# Antibody Fv variants against PriB

The target is replication restart protein PriB: MTNRLELSGIICRTPLRKVSPSGIPHCQFVLEHRSVQEEAGFHRQAWCQMPVIISGHENQAITHSITVGSAVTVRGFISCHKAKNGLSKMVLHAEQIELIDSGD

The starting Fv, numbered sequentially along its heavy (H:) and light (L:) chains: VH: QVQLVQSGAEVKKPGASVKVSCKASGYFNTVVIFHWVRQAPGQGLEWMGRIIFQFGLTKYAPRLQDRVTMTRDTSTSTVYMELSSLRSEDTAVYYCARLEYINGISYWYWGQGTTVTVSS VL: DVVMTQSPLSLPVTLGQPASISCKSSQSLLRIRGITVLNWFQQRPGQSPRRLIYEVSKRDSGVPDRFSGSGSGTDFTLKISRVEAEDVGVYYCMQQLKGRATFGQGTRLEIK

This is the structural model for those sequences.
């Protein structure tokens, strides 16, 4: 079943690095996206703050090059997670991160 | 091919300001970074700064930080570089350059350059 | 500020022969577990610059394969395997460590 998302933007919250009990490394951040999109014959501003998680040993090298203000493209899949308040929280599970500008 | 069209040549007196524009076609659906680079006659390239177009976020060369301002207009896909307190050593060709990544491939495009002459 | 030092500053070359241009940085361009942003530009007489190489060794679109880049840390090299007449111009390296960039002083390539 297809579930592929590509999103570009600026990292707007400090990346947090954790290791799960199983020994899998994770890095979490928030990607702020801004663009102009064409919809129904109109140009519309698109804006979001997407939570991103990147997991696994093979994906950790890039996480040391990103910080708040870094410009990146993220490719992966989306999934919703239940928050403690009962609301769904959408997360982009990154498979690739491409650094556009380090920002630091 | 992407085209960047810069504003025309300028002649200025010392102490004045100059504002150079760089216009790209269309709207951007990926992160786009504009760099400004100048070249004095017979000299090398000097990086002045960059602006991340969609966010208006800037970084400037430390040597110019007190005199340079970069801005953009999202409605016209245009970036601007303004240099104040002009001196004769600011006489140069001023280039804008556009950097973007598409499918993991980096693309870098230069404007045609804008000659700024500072003379009394 | 990161200083980029090119050598030689003037490079006369016989057509068909190889050329090599060195670029050295005043501090390591190796980010901790990151990508090195080191570019090479060519400027032909009377023209805007053109990017040849990005990320140390990746050729830009339309750049002939006789151009290659290599290096790491503080030492980087641009090589031209066989110089052609159209290669006349000035070559610049550029680094971008921590979001600010600097150019080398340039290497003028001329045909003997």
């Amino acid at each position: 079943m297809t579930n592929r998302l590509e999103l570009s933007g600026i990292i707007c919250r400090t990346p947090l690095r954790k290791v799960s009990p199983s020994g899998i490394p994770h890095c979490q951040f928030v990607l702020e996206h801004r663009s102009v999109q064409e919809e129904a014959g109109f140009h519309r501003q698109a804006w979001c703050q997407m939570p991103v998680i990147i997991s696994g040993h093979e994906n950790q090298a890039i996480t040391h090059s990103i910080t708040v203000g870094s410009a990146v493209t993220v490719r992966g899949f989306i999934s919703c997670h239940k928050a403690k308040n009962g609301l769904s929280k959408m997360v982009l599970h990154a498979e690739q991160i491409e650094l556009i500008d380090s920002g630091d | 091919q992407v085209q960047l069209v810069q504003s025309g040549a300028e002649v200025k007196k010392p102490g004045a300001s100059v504002k150079v524009s760089c216009k790209a076609s269309g709207y951007f659906n990926t992160v786009v970074i504009f760099h400004w680079v100048r070249q004095a006659p017979g000299q090398g390239l000097e990086w002045m700064g960059r602006i991340i177009f969609q966010f208006g976020l800037t970084k400037y060369a430390p040597r110019l930080q007190d005199r340079v301002t970069m801005t953009r207009d999202t409605s016209t896909s245009t970036v601007y570089m303004e240099l104040s307190s002009l001196r004769s050593e600011d006489t140069a060709v001023y280039y804008c350059a556009r950097l973007e990544y598409i499918n993991g491939i980096s693309y870098w495009y230069w404007g045609q350059g804008t000659t700024v002459t500072v003379s009394s | 500020d990161v200083v980029m030092t090119q050598s030689p500053l003037s490079l006369p070359v016989t057509l068909g022969q190889p050329a090599s241009i060195s670029c050295k940085s005043s501090q390591s361009l190796l980010r901790i577990r990151g990508i090195t942003v080191l570019n090479w530009f060519q400027q032909r007489p009377g023209q805007s610059p053109r990017r040849l190489i990005y990320e140390v060794s990746k050729r830009d679109s339309g750049v002939p394969d006789r151009f290659s880049g290599s290096g790491s840390g503080t030492d980087f090299t641009l090589k031209i395997s066989r110089v052609e007449a159209e290669d006349v111009g000035v070559y610049y390296c550029m680094q971008q460590l921590k979001g600010r960039a600097t150019f080398g002083q340039g290497t003028r390539l001329e045909i003997k």

All structures and changes in binding described here come from computation, not from measurement.

1. Q: True or false: H:R50→Y is predicted to outperform the incumbent, the best design so far. A: False, it underperforms the starting Fv. In CDR-H2, H:R50 forms a salt bridge with target D101. Tyrosine lacks the positive charge, which may explain the loss, but the variant cannot be placed reliably on the target, so its contacts are unknown.

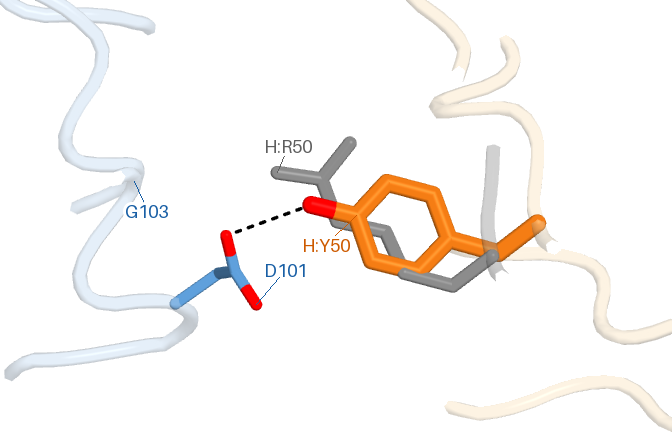
H:R50→Y near target D101 and G103, with the old side chain gray, the new one orange and target residues blue. These views use one predicted model apiece and draw its polar contacts as dashes; only those that persist from model to model count as bonds in the text.

2. Q: Following L:I32→G, how does predicted binding compare with the incumbent's? A: It is better, and the edit is kept. This CDR-L1 isoleucine only grazes target S65, and glycine only grazes target H64 and S65. However, neighboring L:R31 gains packing and hydrogen bonds with target S65, suggesting that glycine lets the loop settle against this helix. The gain comes despite lost hydrogen bonds from H:K59 to target D104 and from H:G104 to target E98.

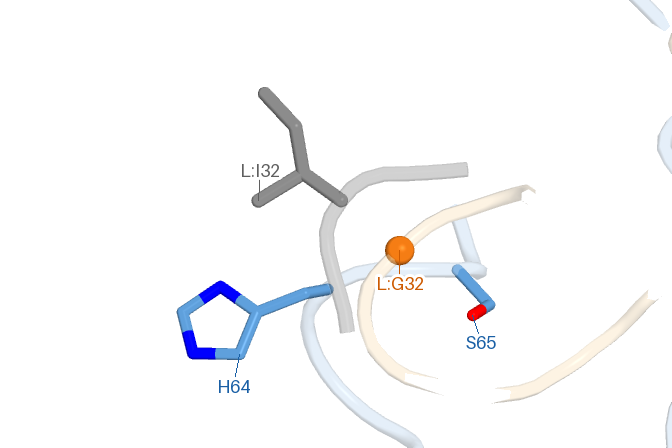
L:I32→G beside target H64 and S65.

3. Q: With L:R31→N, would the modelled binder hold the target more firmly? A: No, far less firmly. This CDR-L1 arginine hydrogen-bonds with target S65, lies against S65 and S102, and forms a salt bridge with D104. Asparagine merely brushes target L99, and packing by H:I33, L:R33 and L:I35 also suffers. A short, neutral side chain apparently cannot replace arginine's reach and charge.

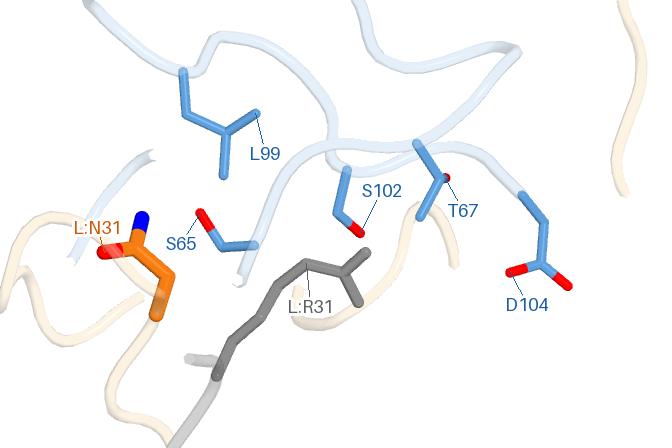
L:R31→N among target S65, T67, L99, S102 and D104.

4. Q: Does L:R31→L affect predicted binding? A: It seems to: binding weakens. Leucine preserves the backbone hydrogen bond to target S65 and the packing against S65 and S102, which may be why it costs less than asparagine. It cannot supply arginine's side-chain hydrogen bond or salt bridge, and hydrogen bonds gained by H:Y27 and H:G104 do not appear to compensate.

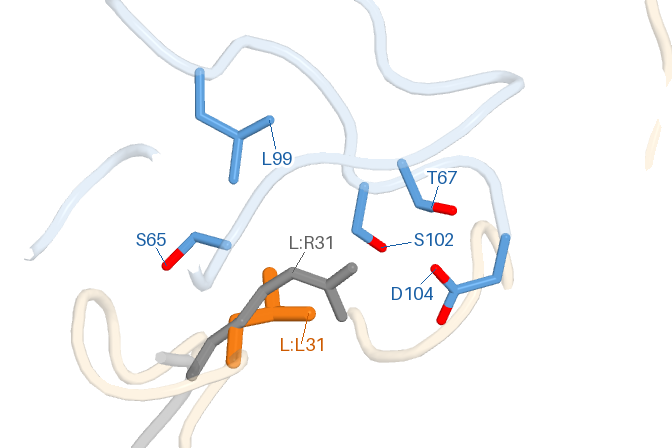
L:R31→L among target S65, T67, L99, S102 and D104.

5. Q: Relative to the incumbent, is H:L99→Y predicted to bind more tightly or more loosely? A: More tightly, and it becomes the incumbent. Leucine in CDR-H3 scarcely reaches target I100, whereas tyrosine rests against it and hydrogen-bonds to its backbone. A long ring tipped with a hydroxyl plausibly suits a strand offering both a hydrophobic side chain and polar backbone groups. H:N103 also gains hydrogen bonds to target R75 and E98, and H:K59 to target G103, while H:Y27 and H:I33 lose packing.

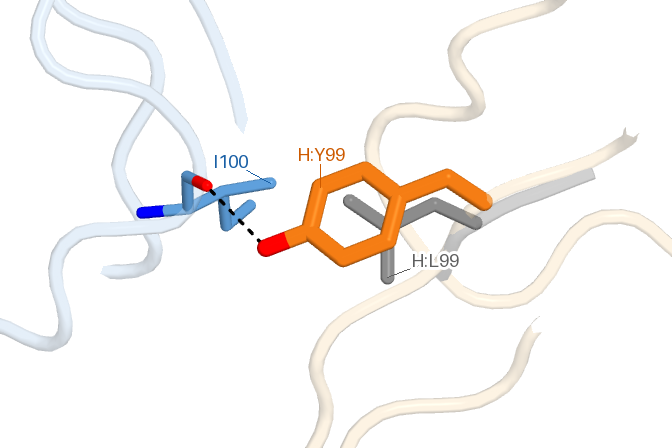
H:L99→Y beside target I100.

6. Q: Is L:R33→K a stronger predicted binder than the incumbent? A: No, equivalent, and the incumbent stays. The CDR-L1 arginine leans on target A61, while lysine only skims A61 and S65. Either that packing is worth little, or another long, positive side chain serves as well.

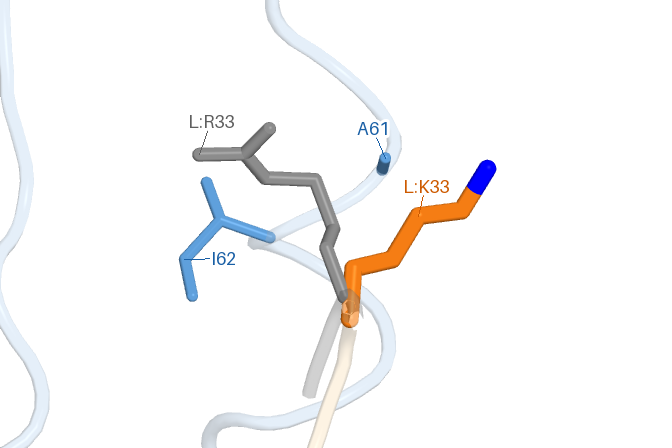
L:R33→K near target A61 and I62.

7. Q: True or false: L:G99→Y is expected to outperform the incumbent. A: False, the two tie, and glycine stays. In CDR-L3, glycine makes only glancing contact with target D101, S102 and G103. Tyrosine packs against target D104, but hydrogen bonds from H:K59 to target G103 and from the L:K98 backbone to target S102 disappear. The gain and losses may cancel.

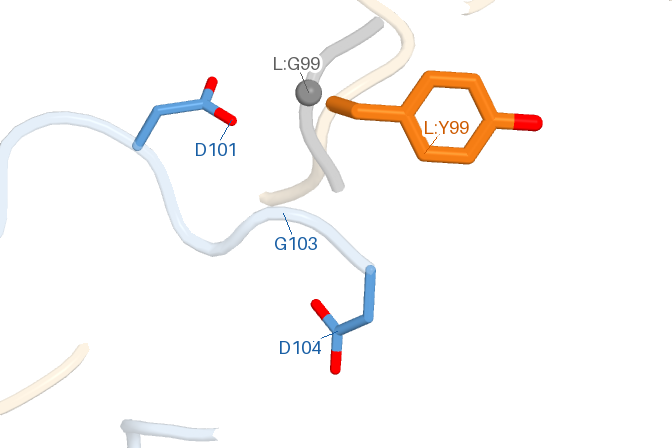
L:G99→Y near target D101, G103 and D104.

8. Q: After H:I33→T, how does computed binding compare with the incumbent's? A: It is worse. The CDR-H1 isoleucine sits against target D101, which the smaller, more polar threonine hardly reaches. H:T30 loses its hydrogen bond to target S8 and H:V31 its contact with target G9, although H:Y27 regains packing. Isoleucine's nonpolar bulk probably helps seat this loop.

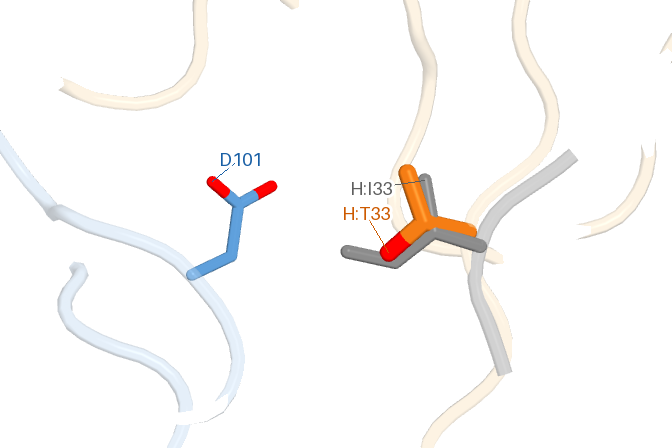
H:I33→T beside target D101.

9. Q: Given H:Y101→T, would the binder be expected to grip the target more firmly? A: No, much less firmly. Both side chains contact target E98 and I100 from CDR-H3, but with threonine, nearby H:Y99 no longer packs against I100. The aromatic ring may cover the strand more fully and brace H:Y99, though the contacts alone do not explain so large a drop.

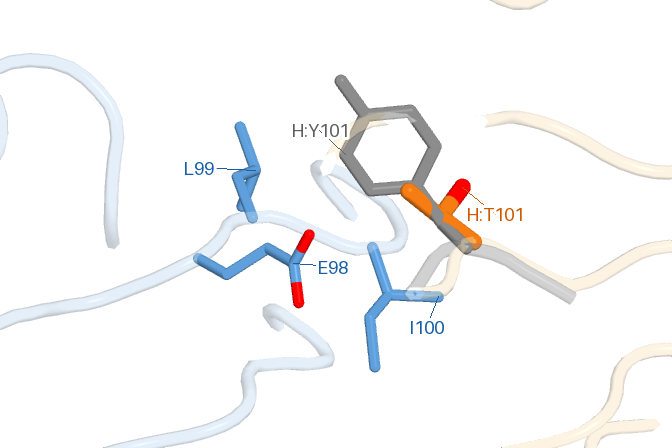
H:Y101→T alongside target E98, L99 and I100.

10. Q: Does H:F55→S change modelled binding? A: It seems to: binding weakens. The CDR-H2 phenylalanine spreads across target G9, I10, E32, H33 and R34, and serine retains only I10. The binder shifts, gaining contacts with target V36 while H:I52 moves from target I10 to D101. A broad ring likely anchors the Fv across these strands in a way that a small polar group cannot.

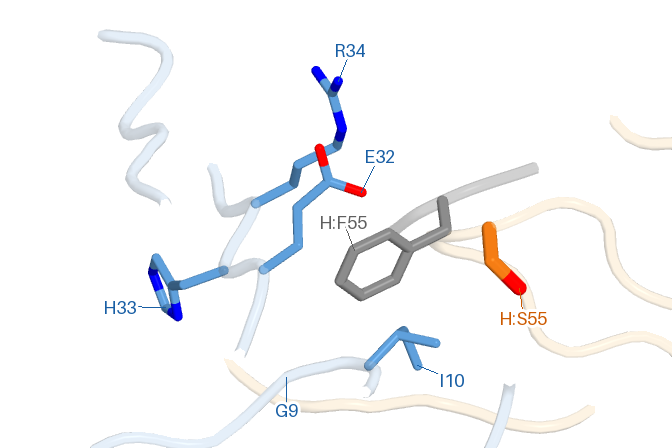
H:F55→S with target G9, I10, E32, H33 and R34.

11. Q: Compared with the incumbent, is L:R33→M a tighter or a looser predicted binder? A: Neither, so arginine stays. Methionine trades target A61 for I62, S65, I97 and L99, a largely hydrophobic patch suited to its flexible, nonpolar chain. Meanwhile the salt bridge between H:R50 and target D101 is lost, possibly offsetting the new packing.

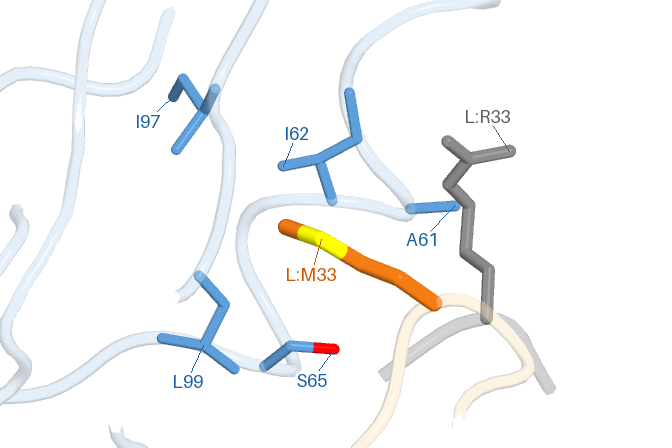
L:R33→M among target A61, I62, S65, I97 and L99.

12. Q: Is H:I33→D predicted to bind more strongly than the incumbent? A: No, far more weakly. Aspartate would put a negative charge where isoleucine meets the acidic target D101. Repulsion on top of lost packing could explain why it fares worse than threonine, but the model gives no dependable placement to confirm this.

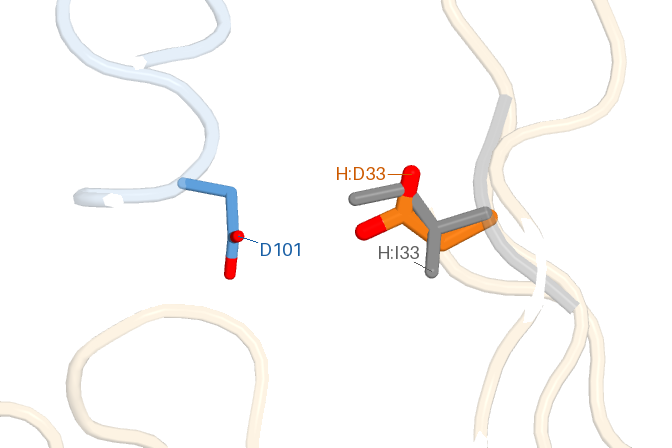
H:I33→D laid onto the incumbent's pose, beside target D101.

13. Q: True or false: H:L57→V would beat the incumbent in predicted binding. A: False, they tie, and leucine stays. Leucine in CDR-H2 rests on target I10, while the shorter valine makes only faint contact. This packing seems dispensable, perhaps because H:I52 and H:F55 also cover that residue.

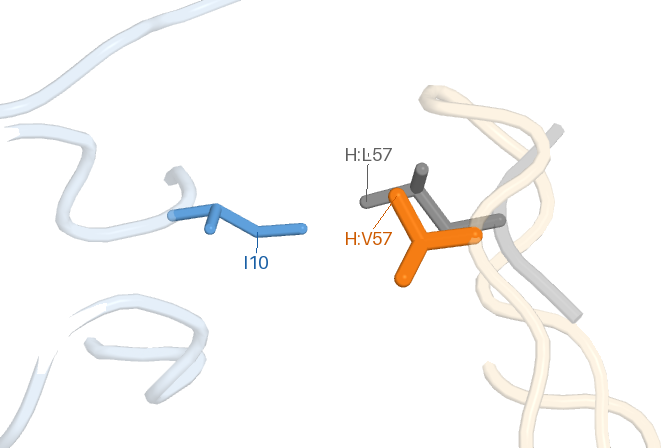
H:L57→V beside target I10.

14. Q: Following H:R50→E, how does expected binding compare with the incumbent's? A: It is worse. The salt bridge with target D101 gives way to two negative charges close together, and L:K98 loses its backbone hydrogen bond to target S102. Together with the tyrosine variant, this points to a preference for positive charge here.

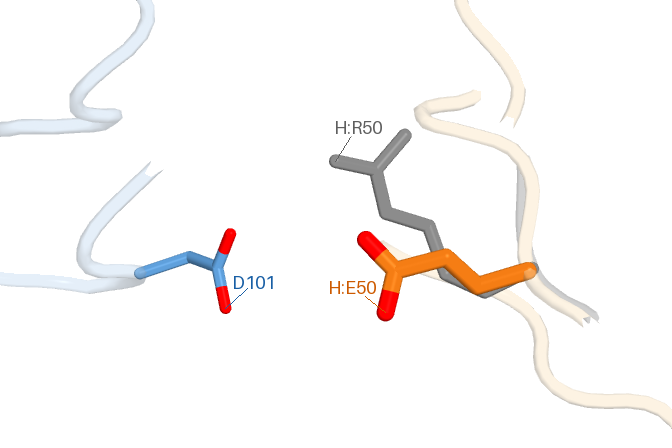
H:R50→E beside target D101.

15. Q: With L:R31→D, would the modelled binder hold on more firmly? A: No, less firmly. In the present incumbent, arginine hydrogen-bonds to the backbone of target L99 and lies against target L99 and S102. Aspartate keeps no stable contact, although L:R33 takes over the interactions with target L99. A short, acidic side chain probably suits the target's acidic tail poorly.

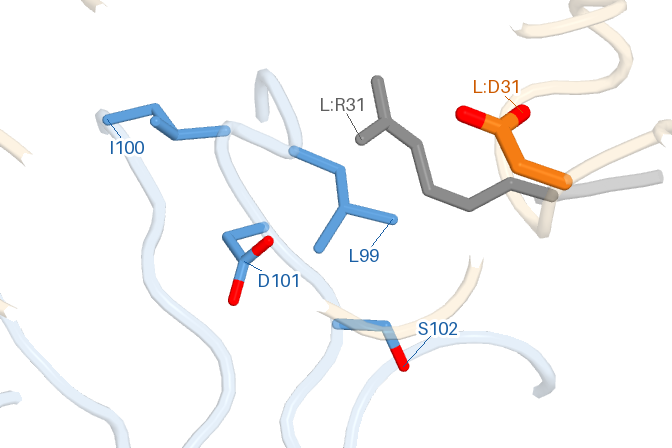
L:R31→D near target L99, I100, D101 and S102.

16. Q: Does L:G99→A alter predicted binding? A: It seems to: binding improves, and the edit is kept. Where glycine only skims the target's tail, alanine packs against target G103 and makes a backbone hydrogen bond to S102. L:L97 gains a backbone bond to that serine as L:K98 loses one, and H:V31 loses contact with target G9. A methyl group may steady the loop in a close fit that bulky tyrosine does not allow.

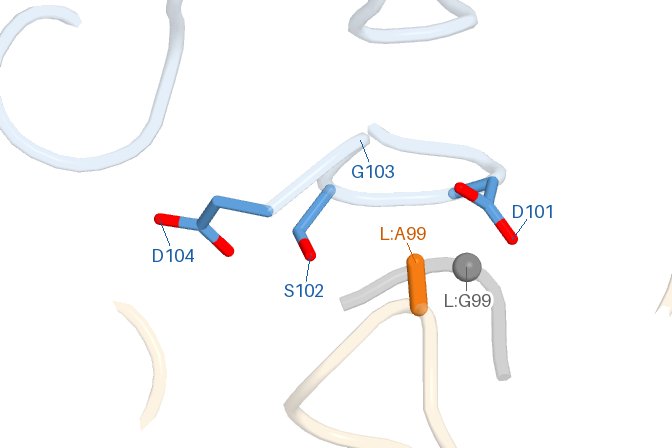
L:G99→A alongside target D101, S102, G103 and D104.

The best design overall carries L:I32→G + H:L99→Y + L:G99→A. It is predicted to bind far better than the start, and its interface is modelled with confidence.

Its sequence: VH: QVQLVQSGAEVKKPGASVKVSCKASGYFNTVVIFHWVRQAPGQGLEWMGRIIFQFGLTKYAPRLQDRVTMTRDTSTSTVYMELSSLRSEDTAVYYCARYEYINGISYWYWGQGTTVTVSS VL: DVVMTQSPLSLPVTLGQPASISCKSSQSLLRGRGITVLNWFQQRPGQSPRRLIYEVSKRDSGVPDRFSGSGSGTDFTLKISRVEAEDVGVYYCMQQLKARATFGQGTRLEIK

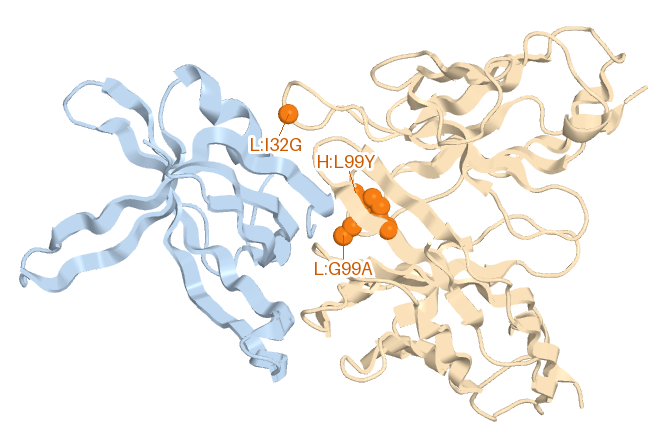
The final complex, with the target pale blue, the binder pale orange and side chains that differ from the start as orange spheres.

The predictions favor a binder that surrounds the target's last strand and tail, from E98 to D104. They favor aromatic rings at H:Y99 and H:Y101 against target I100, and a positive charge at H:R50 with nonpolar bulk at H:I33 against target D101. On the strands bearing target I10 and R34, they favor the broad ring of H:F55.

In the light chain, the preference is for long, positive L:R31, flexible L:G32 near target S65, and compact L:A99 against target G103. L:R33 and H:L57 tolerate the replacements tried. The predictions argue against acidic side chains facing the tail and against replacing H:I33, H:F55 or H:Y101 with smaller polar residues. They also suggest that extra packing brings little when it costs a salt bridge or hydrogen bonds elsewhere.